Student: The target is a FeoC domain-containing HTH-type transcriptional regulator from Pseudomonadota, with this sequence: MIMSDLTSHLRSQGRAALRDLSYRFDTDPEALRGMLELLERKGRVRKLPGGTPCSGCSSCDPVAIELYEWVD

The starting binder is a 119-residue nanobody: QVQLQESGGGLVQPGGSLRLSCAASGFIESDNIMYWVRQAPEKGLEWVSTINLGNGRTYYKDSVKGRFTVSRDNAKNTLYLQMNSLKPEDAAQYYCATFVFDDDLPDYRGQGTQVTVSS

Folding the sequences together gives this model.
């Protein structure tokens, strides 16, 4: 299901951008953000700090620069 | 442990409405989520809607926004999906699910209920 698939993907990749997760799971970024916030409250993931350069991103869309990292 | 049972599916004409129910037995943590997914032969498993039990915040797939409403009856431990203005692309097996945090288990879901939309 979506929550366990999301968890497994982040665990295997280490980190992922919100936009890439949205495409992978065919799920609205805002809905995914809500799911990721639950996982963050549960201590499974964390949102990485802003300020990462967005040189490959033409618009620096917040969805494209929001990164989440698996917490072991 | 939690058991989920979906009901309320059926055959409806385009533009019609159905209300799905997801009865939960057992305890669901107050900061958990519950969500609806659906599976049609052409699309595989697709997320539809989520409700955060802790704050009541709801989320919807764009294609169902304004037509579907997810809600919960706290007294009955039941999740609902009100589906209005149904379209042929909404036909699918619908499942409700919750995240089981314990022991890295996958999401827990029921057996599903079939929604068929035909003229």
């Amino acid at each position: 299901m979506i929550m366990s698939d999301l968890t497994s993907h982040l665990r295997s990749q280490g980190r992922a951008a919100l936009r890439d997760l949205s495409y992978r799971f065919d799920t609205d970024p805002e809905a995914l953000r809500g799911m990721l916030e639950l996982l963050e409250r549960k201590g499974r993931v964390r949102k990485l700090p802003g300020g990462t350069p967005c040189s490959g991103c033409s618009s620096c869309d917040p969805v494209a620069i929001e990164l989440y990292e698996w917490v072991d | 442990q939690v058991q989920l049972q979906e009901s309320g599916g059926g055959l409806v004409q385009p533009g019609g409405s159905l209300r799905l129910s997801c009865a939960a037995s057992g305890f669901i943590e107050s900061d958990n989520i519950m969500y609806w997914v659906r599976q049609a032969p052409e699309k595989g498993l697709e997320w539809v809607s989520t409700i955060n039990l802790g704050n009541g915040r709801t989320y919807y797939k764009d294609s169902v926004k304004g037509r579907f409403t997810v809600s919960r009856d706290n007294a009955k431990n039941t999740l609902y999906l009100q589906m209005n203005s149904l379209k042929p692309e909404d036909a699918a097996q619908y499942y409700c699910a919750t995240f089981v945090f314990d022991d890295d288990l996958p999401d827990y879901r029921g057996q599903g209920t079939q929604v068929t939309v035909s003229s």

Where do they meet?

Tutor: The site takes in the target's N-terminal M1 and the helix beginning at I2, a loop from D26 to D28, a helical stretch from E30 to K42, and loop residue R44. Hydrophobic side chains such as M3, M35 and L38 lie alongside acidic D26 and basic K42 and R44. The nanobody engages them with both its CDR loops and its framework. Numbering is sequential along each chain, with no antibody scheme. All structures and outcomes here come from computation rather than from experiment.

Student: What does D107→L do, in the binder's CDR3?

Tutor: It is predicted to weaken binding greatly. In the parent, meaning the best design so far, D107 rests against target M1, M3 and S4 and hydrogen bonds to the backbone of I2, M3 and S4. Aspartate suits the start of a helix, where backbone NH groups lack partners. A leucine side chain cannot accept those bonds, which may explain the drop, but the mutant's pose is too uncertain to describe.

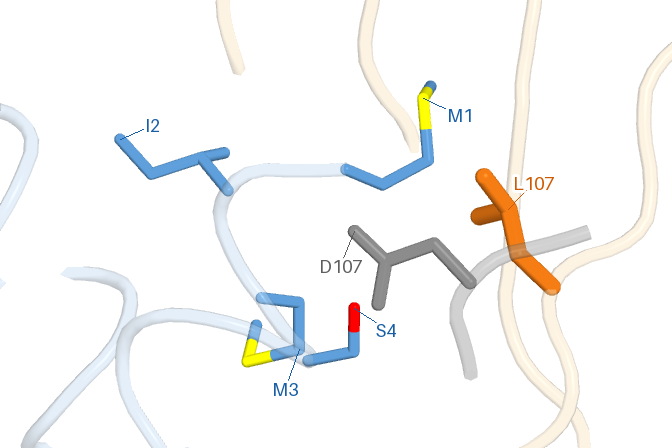
D107→L is shown near target M1, I2, M3 and S4, with the old side chain gray, the new one orange and the target's residues blue. Dashes in these pictures mark polar contacts in a single prediction; the text counts only contacts that most of the models share.

Student: And D107→S, a small polar residue at the same place?

Tutor: That mutant ranks lower than the parent. Serine touches target M1 but makes none of the backbone hydrogen bonds. Polarity alone seems insufficient without aspartate's reach and charge.

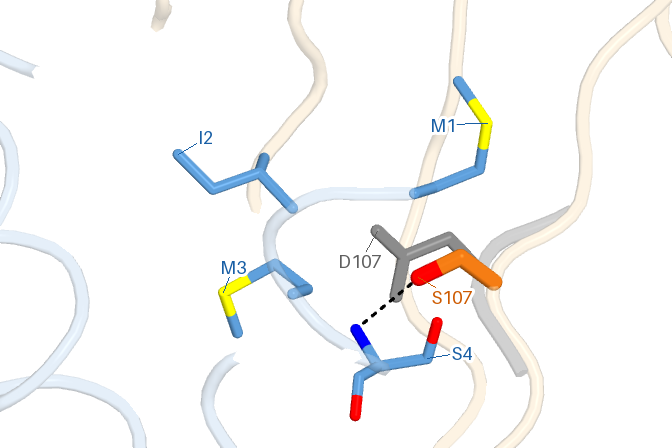
D107→S is shown with target M1, I2, M3 and S4.

Student: How does N32→L in CDR1 fare?

Tutor: Predicted binding is reduced. N32 only grazes target L38, and leucine finds no lasting contact, while binder L45 loses its packing on target M1. The added hydrophobic surface apparently has no partner.

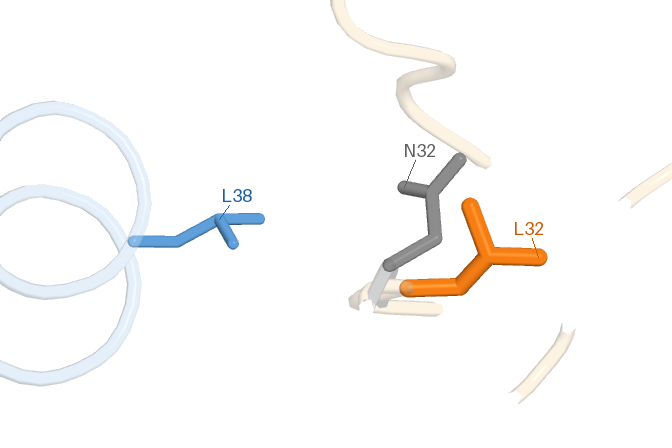
N32→L is shown with target L38.

Student: What about N52→F in CDR2?

Tutor: This mutant is expected to be a stronger binder, and it becomes the parent. N52 has no stable contact, whereas phenylalanine lies against target A31, G34 and M35. Alanine and glycine leave a shallow patch on a helix, which a flat ring can plausibly cover. Elsewhere, binder T50 gains contact with target M35, and binder D103 packs against target R44 and forms a salt bridge with it.

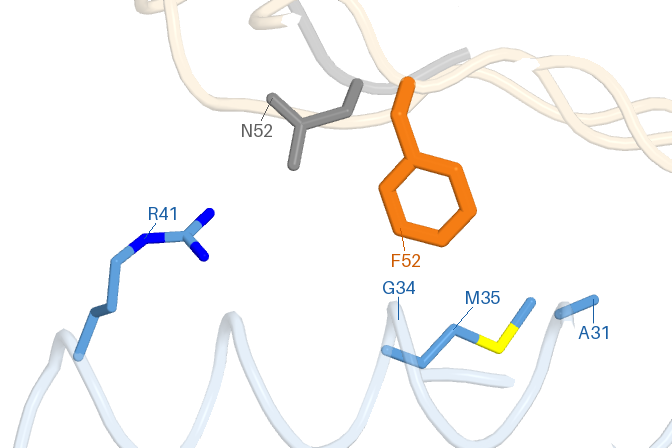
N52→F is shown with target A31, G34, M35 and R41.

Student: With F52 carried forward, what does F99→D in CDR3 do?

Tutor: It ranks far lower. F99 sits among target M3, L38 and L39, while aspartate keeps only M3. Binder F52 also loses target A31, and binder D107 loses its packing and backbone hydrogen bond with target M3. Putting a charge against this hydrophobic patch is probably costly, because it must shed water without gaining an opposite charge.

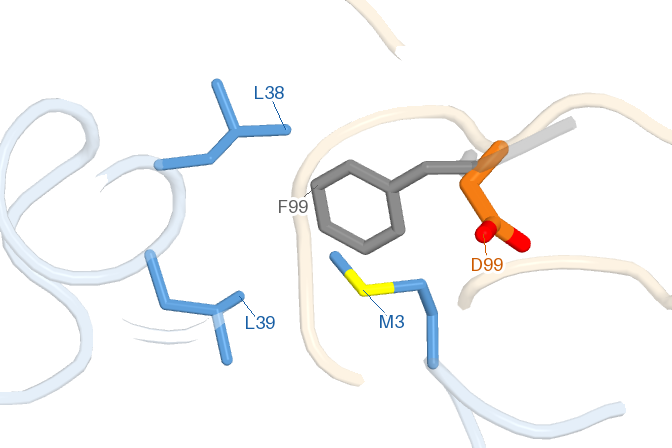
F99→D is shown with target M3, L38 and L39.

Student: And F101→W, further along CDR3?

Tutor: Predicted binding is essentially unchanged, so the parent keeps F101. Phenylalanine contacts target K42, and tryptophan extends to L38 and R41 as well. Binder D103 gains a backbone hydrogen bond to target K42, and binder P106 meets target M3 and S4. However, binder I33 loses target M3, and binder Y35 loses both target M1 and its hydrogen bond to the I2 backbone. Gains and losses appear to cancel.

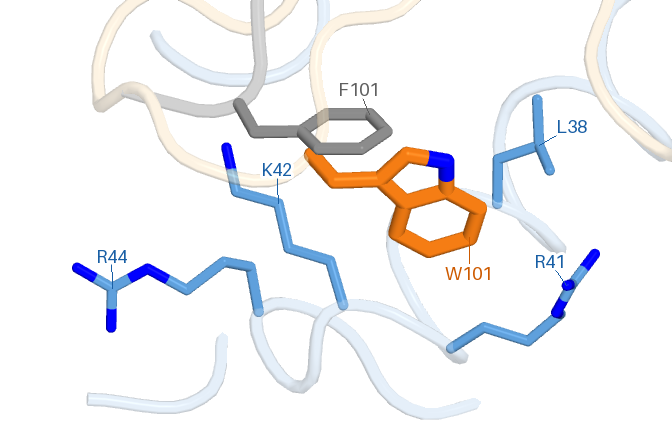
F101→W is shown with target L38, R41, K42 and R44.

Student: What happens with D31→Y in CDR1?

Tutor: It is predicted to weaken binding. Like the aspartate, tyrosine merely brushes target L38 and R41, so the ring adds little. Meanwhile binder V37 loses target I2, and binder D103 loses its packing and salt bridge with target R44. Those indirect losses may account for the decline.

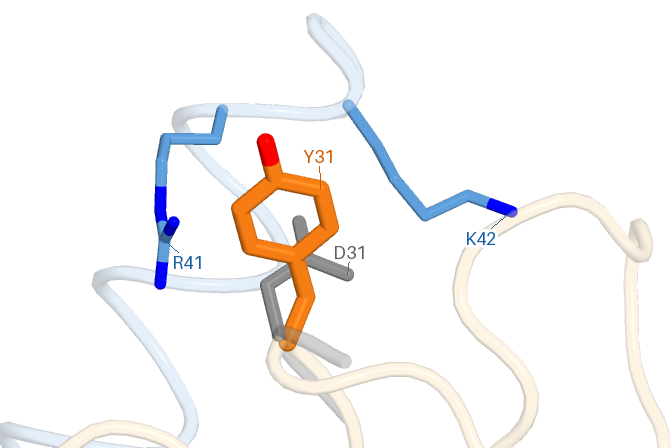
D31→Y is shown with target R41 and K42.

Student: How about A97→L, at the base of CDR3?

Tutor: The mutant ranks lower. Leucine turns alanine's glancing contact with target M1 into real packing, and binder E29 gains a salt bridge to target K42. Binder E46 also moves away from the like charge of target D26. But binder Y35 loses target M1 and binder V37 loses target I2, so the larger side chain may displace neighbours that already hold the N-terminus.

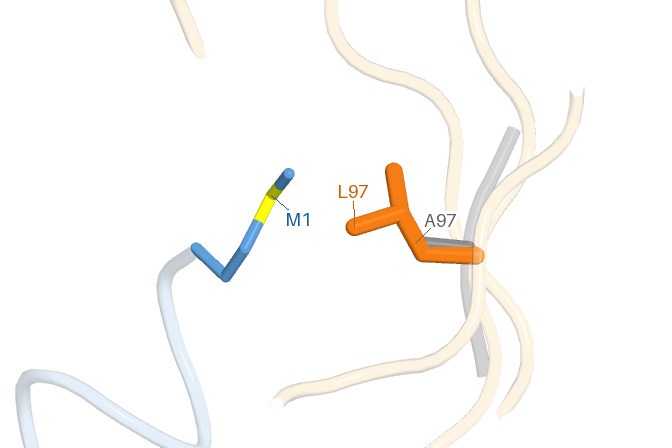
A97→L is shown with target M1.

Student: What does D103→G in CDR3 do?

Tutor: It is expected to give a weaker binder. D103 packs against target R44 and pairs with its charge, while glycine makes no persistent contact. Binder D104 takes over the salt bridge, but binder Y35 loses its hydrogen bond to target I2, and binder T50 loses target M35. Glycine may also loosen the loop.

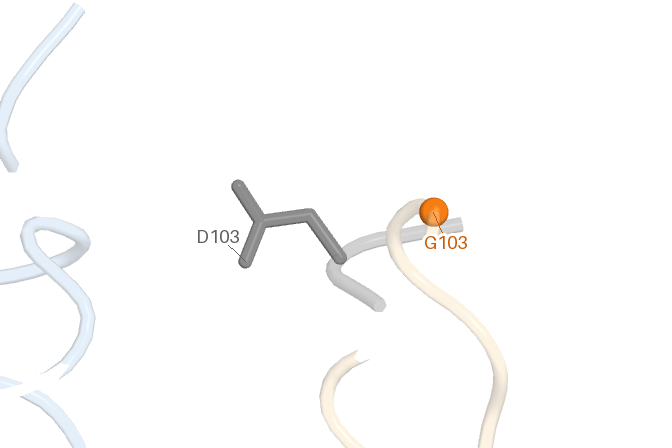
D103→G is shown with the old binder laid onto the new pose and no target residue close enough to draw.

Student: Back in CDR1, what about N32→D?

Tutor: Predicted binding is reduced. The faint contact with target L38 disappears, and packing is lost between binder V37 and target I2, binder F99 and target L38, and binder D103 and target R44. Since both leucine and aspartate rank below asparagine, N32 may help shape its loop. Its own target contact is too slight to explain much.

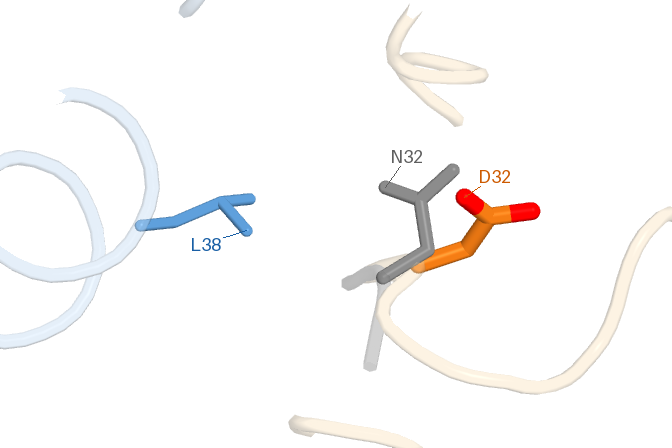
N32→D is shown with target L38.

Student: How does F52→I in CDR2 compare with the parent?

Tutor: It ranks far lower. Where phenylalanine covers target A31, G34 and M35, isoleucine scarcely reaches G34. It is hydrophobic too, but its short, branched shape seems unable to span the patch.

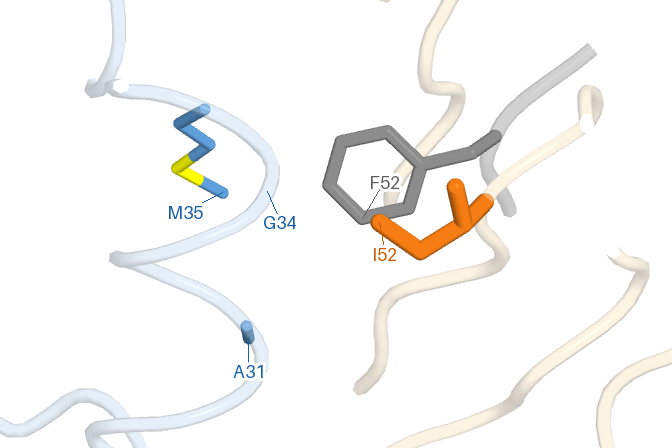
F52→I is shown with target A31, G34 and M35.

Student: And F52→M?

Tutor: That is predicted to weaken binding. Methionine stays against target G34 but gives up A31 and M35, and binder T50 also loses target M35. A long, flexible chain apparently replaces only part of the ring's surface.

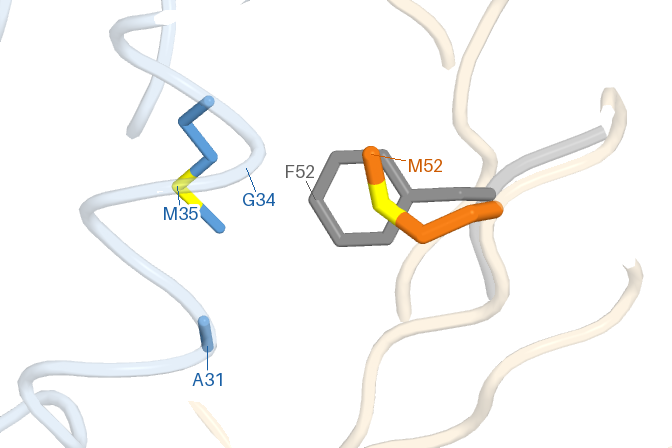
F52→M is shown with target A31, G34 and M35.

Student: What about F52→S?

Tutor: Predicted binding is greatly reduced. Serine holds none of the ring's contacts, binder T50 loses target M35, and binder V37 loses target I2. Binder Y35 shifts its hydrogen bond from the backbone of target I2 to that of M3. Binder E29 gains a salt bridge to target K42 and binder P106 meets target S4, but these seem poor compensation for leaving the helix patch uncovered.

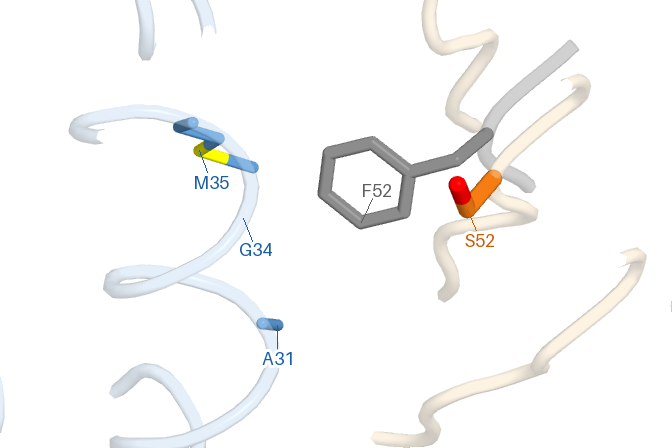
F52→S is shown with target A31, G34 and M35.

Student: In CDR3 again, what does D107→W do?

Tutor: The mutant is expected to be a much weaker binder. In this parent, D107 contacts target M1 and M3 and hydrogen bonds to the backbone of M3 and S4, as well as to the S4 side chain. Tryptophan only leans on target I2. Binder Y35 loses its hydrogen bond to that residue, binder V37 loses its packing there, and binder I33 loses target M35. Bulk appears to be no substitute for capping the helix.

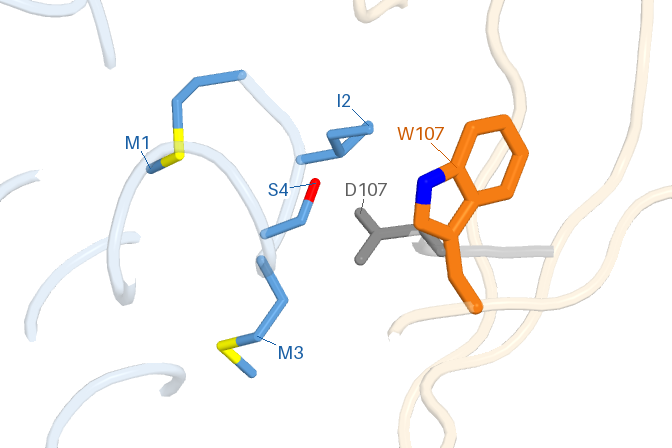
D107→W is shown with target M1, I2, M3 and S4.

Student: And D107→M?

Tutor: It ranks far lower. Methionine just skims target M1, and aspartate's hydrogen bonds are gone. Binder Y35 and V37 lose the same contacts with target I2, and binder D103 stops packing against target R44. Leucine, serine, tryptophan and methionine all lack the carboxylate, which suggests that this group is what the position needs.

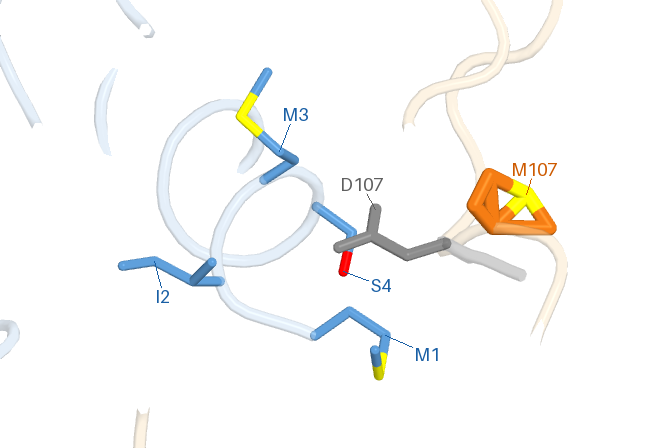
D107→M is shown with target M1, I2, M3 and S4.

Student: What happens next door, with P106→I?

Tutor: Predicted binding is improved, and this mutant becomes the parent. Proline and isoleucine both make only marginal contact with target S4, so direct packing does not explain it. Elsewhere, binder E29 gains a salt bridge to target K42, binder F99 trades target L38 for S4, and binder F101 reaches target M3. Binder V37 and L45 lose target I2 and M1, respectively. Removing proline's backbone constraint may let CDR3 settle differently.

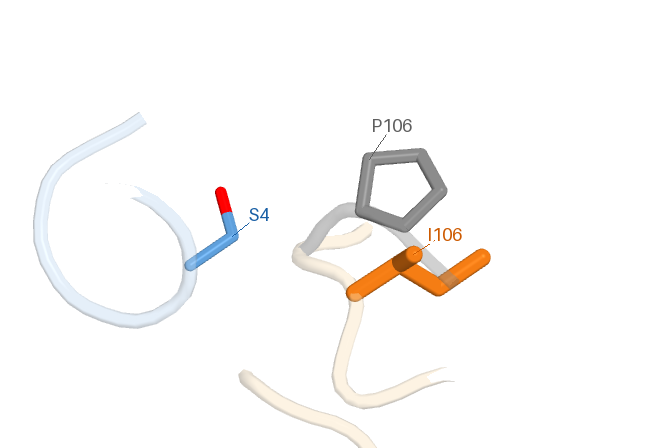
P106→I is shown with target S4.

Student: On the parent carrying F52 and I106, what does F52→W do?

Tutor: It is predicted to weaken binding greatly. Tryptophan keeps target G34 but exchanges A31 and M35 for L38 and R41. The contacts just gained by binder E29, F99 and F101 vanish, and binder D62 approaches the like charge of target D28. Binder V37 and F99 do pick up target I2 and L39, respectively. The larger ring seems to sit further along the helix and shift the rest of the interface.

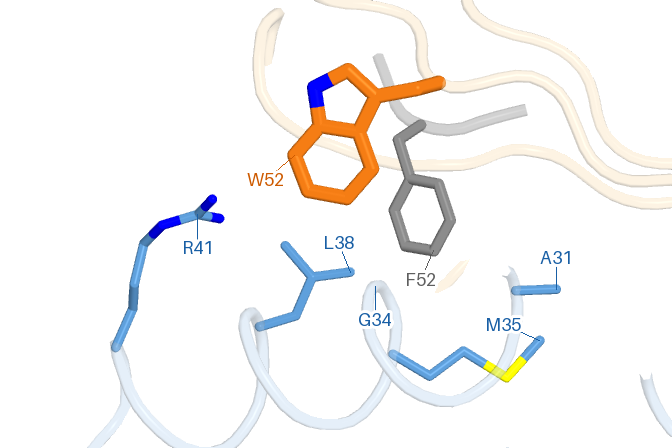
F52→W is shown with target A31, G34, M35, L38 and R41.

Student: Which design ranks highest overall?

Tutor: The one with N52→F + P106→I. It ranks far higher than the start, and its predicted interface is moderately confident. Its sequence is: QVQLQESGGGLVQPGGSLRLSCAASGFIESDNIMYWVRQAPEKGLEWVSTIFLGNGRTYYKDSVKGRFTVSRDNAKNTLYLQMNSLKPEDAAQYYCATFVFDDDLIDYRGQGTQVTVSS

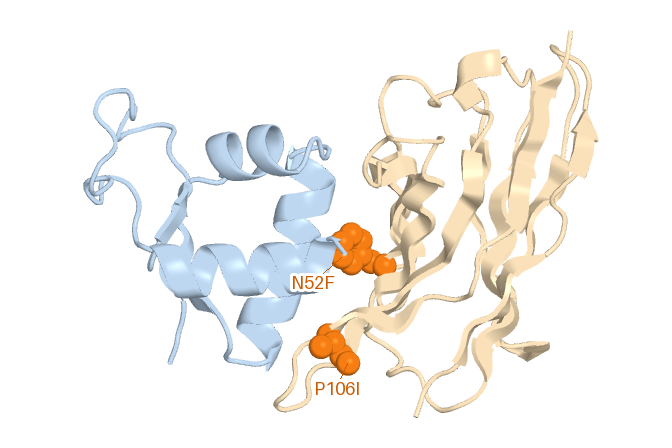
The whole final complex is shown with the target pale blue, the binder pale orange and the side chains from N52→F + P106→I as orange spheres.

Student: So what does this target want from a binder?

Tutor: The predictions favor aspartate at binder position 107 to cap the target's N-terminal helix, and phenylalanine at 52 to cover target A31, G34 and M35. They favor phenylalanine over aspartate at 99, beside target M3, and isoleucine over proline at 106, possibly for loop shape. Position 101 accepts either phenylalanine or tryptophan.

Around these, binder I33, Y35, W47 and Y59 supply hydrophobic and aromatic packing, while binder E29 and K61 pair with target K42 and D26. In the final model, binder D102 makes a backbone hydrogen bond to target R44, and binder L105 lies against target R44 and W70. No mutation tests these supporting residues.

The predictions argue against removing the carboxylate at 107, putting a negative charge at 99, or making 52 nonaromatic or larger. They also favor keeping binder D31, N32, A97 and D103, where the replacements tried all cost contacts elsewhere in the interface.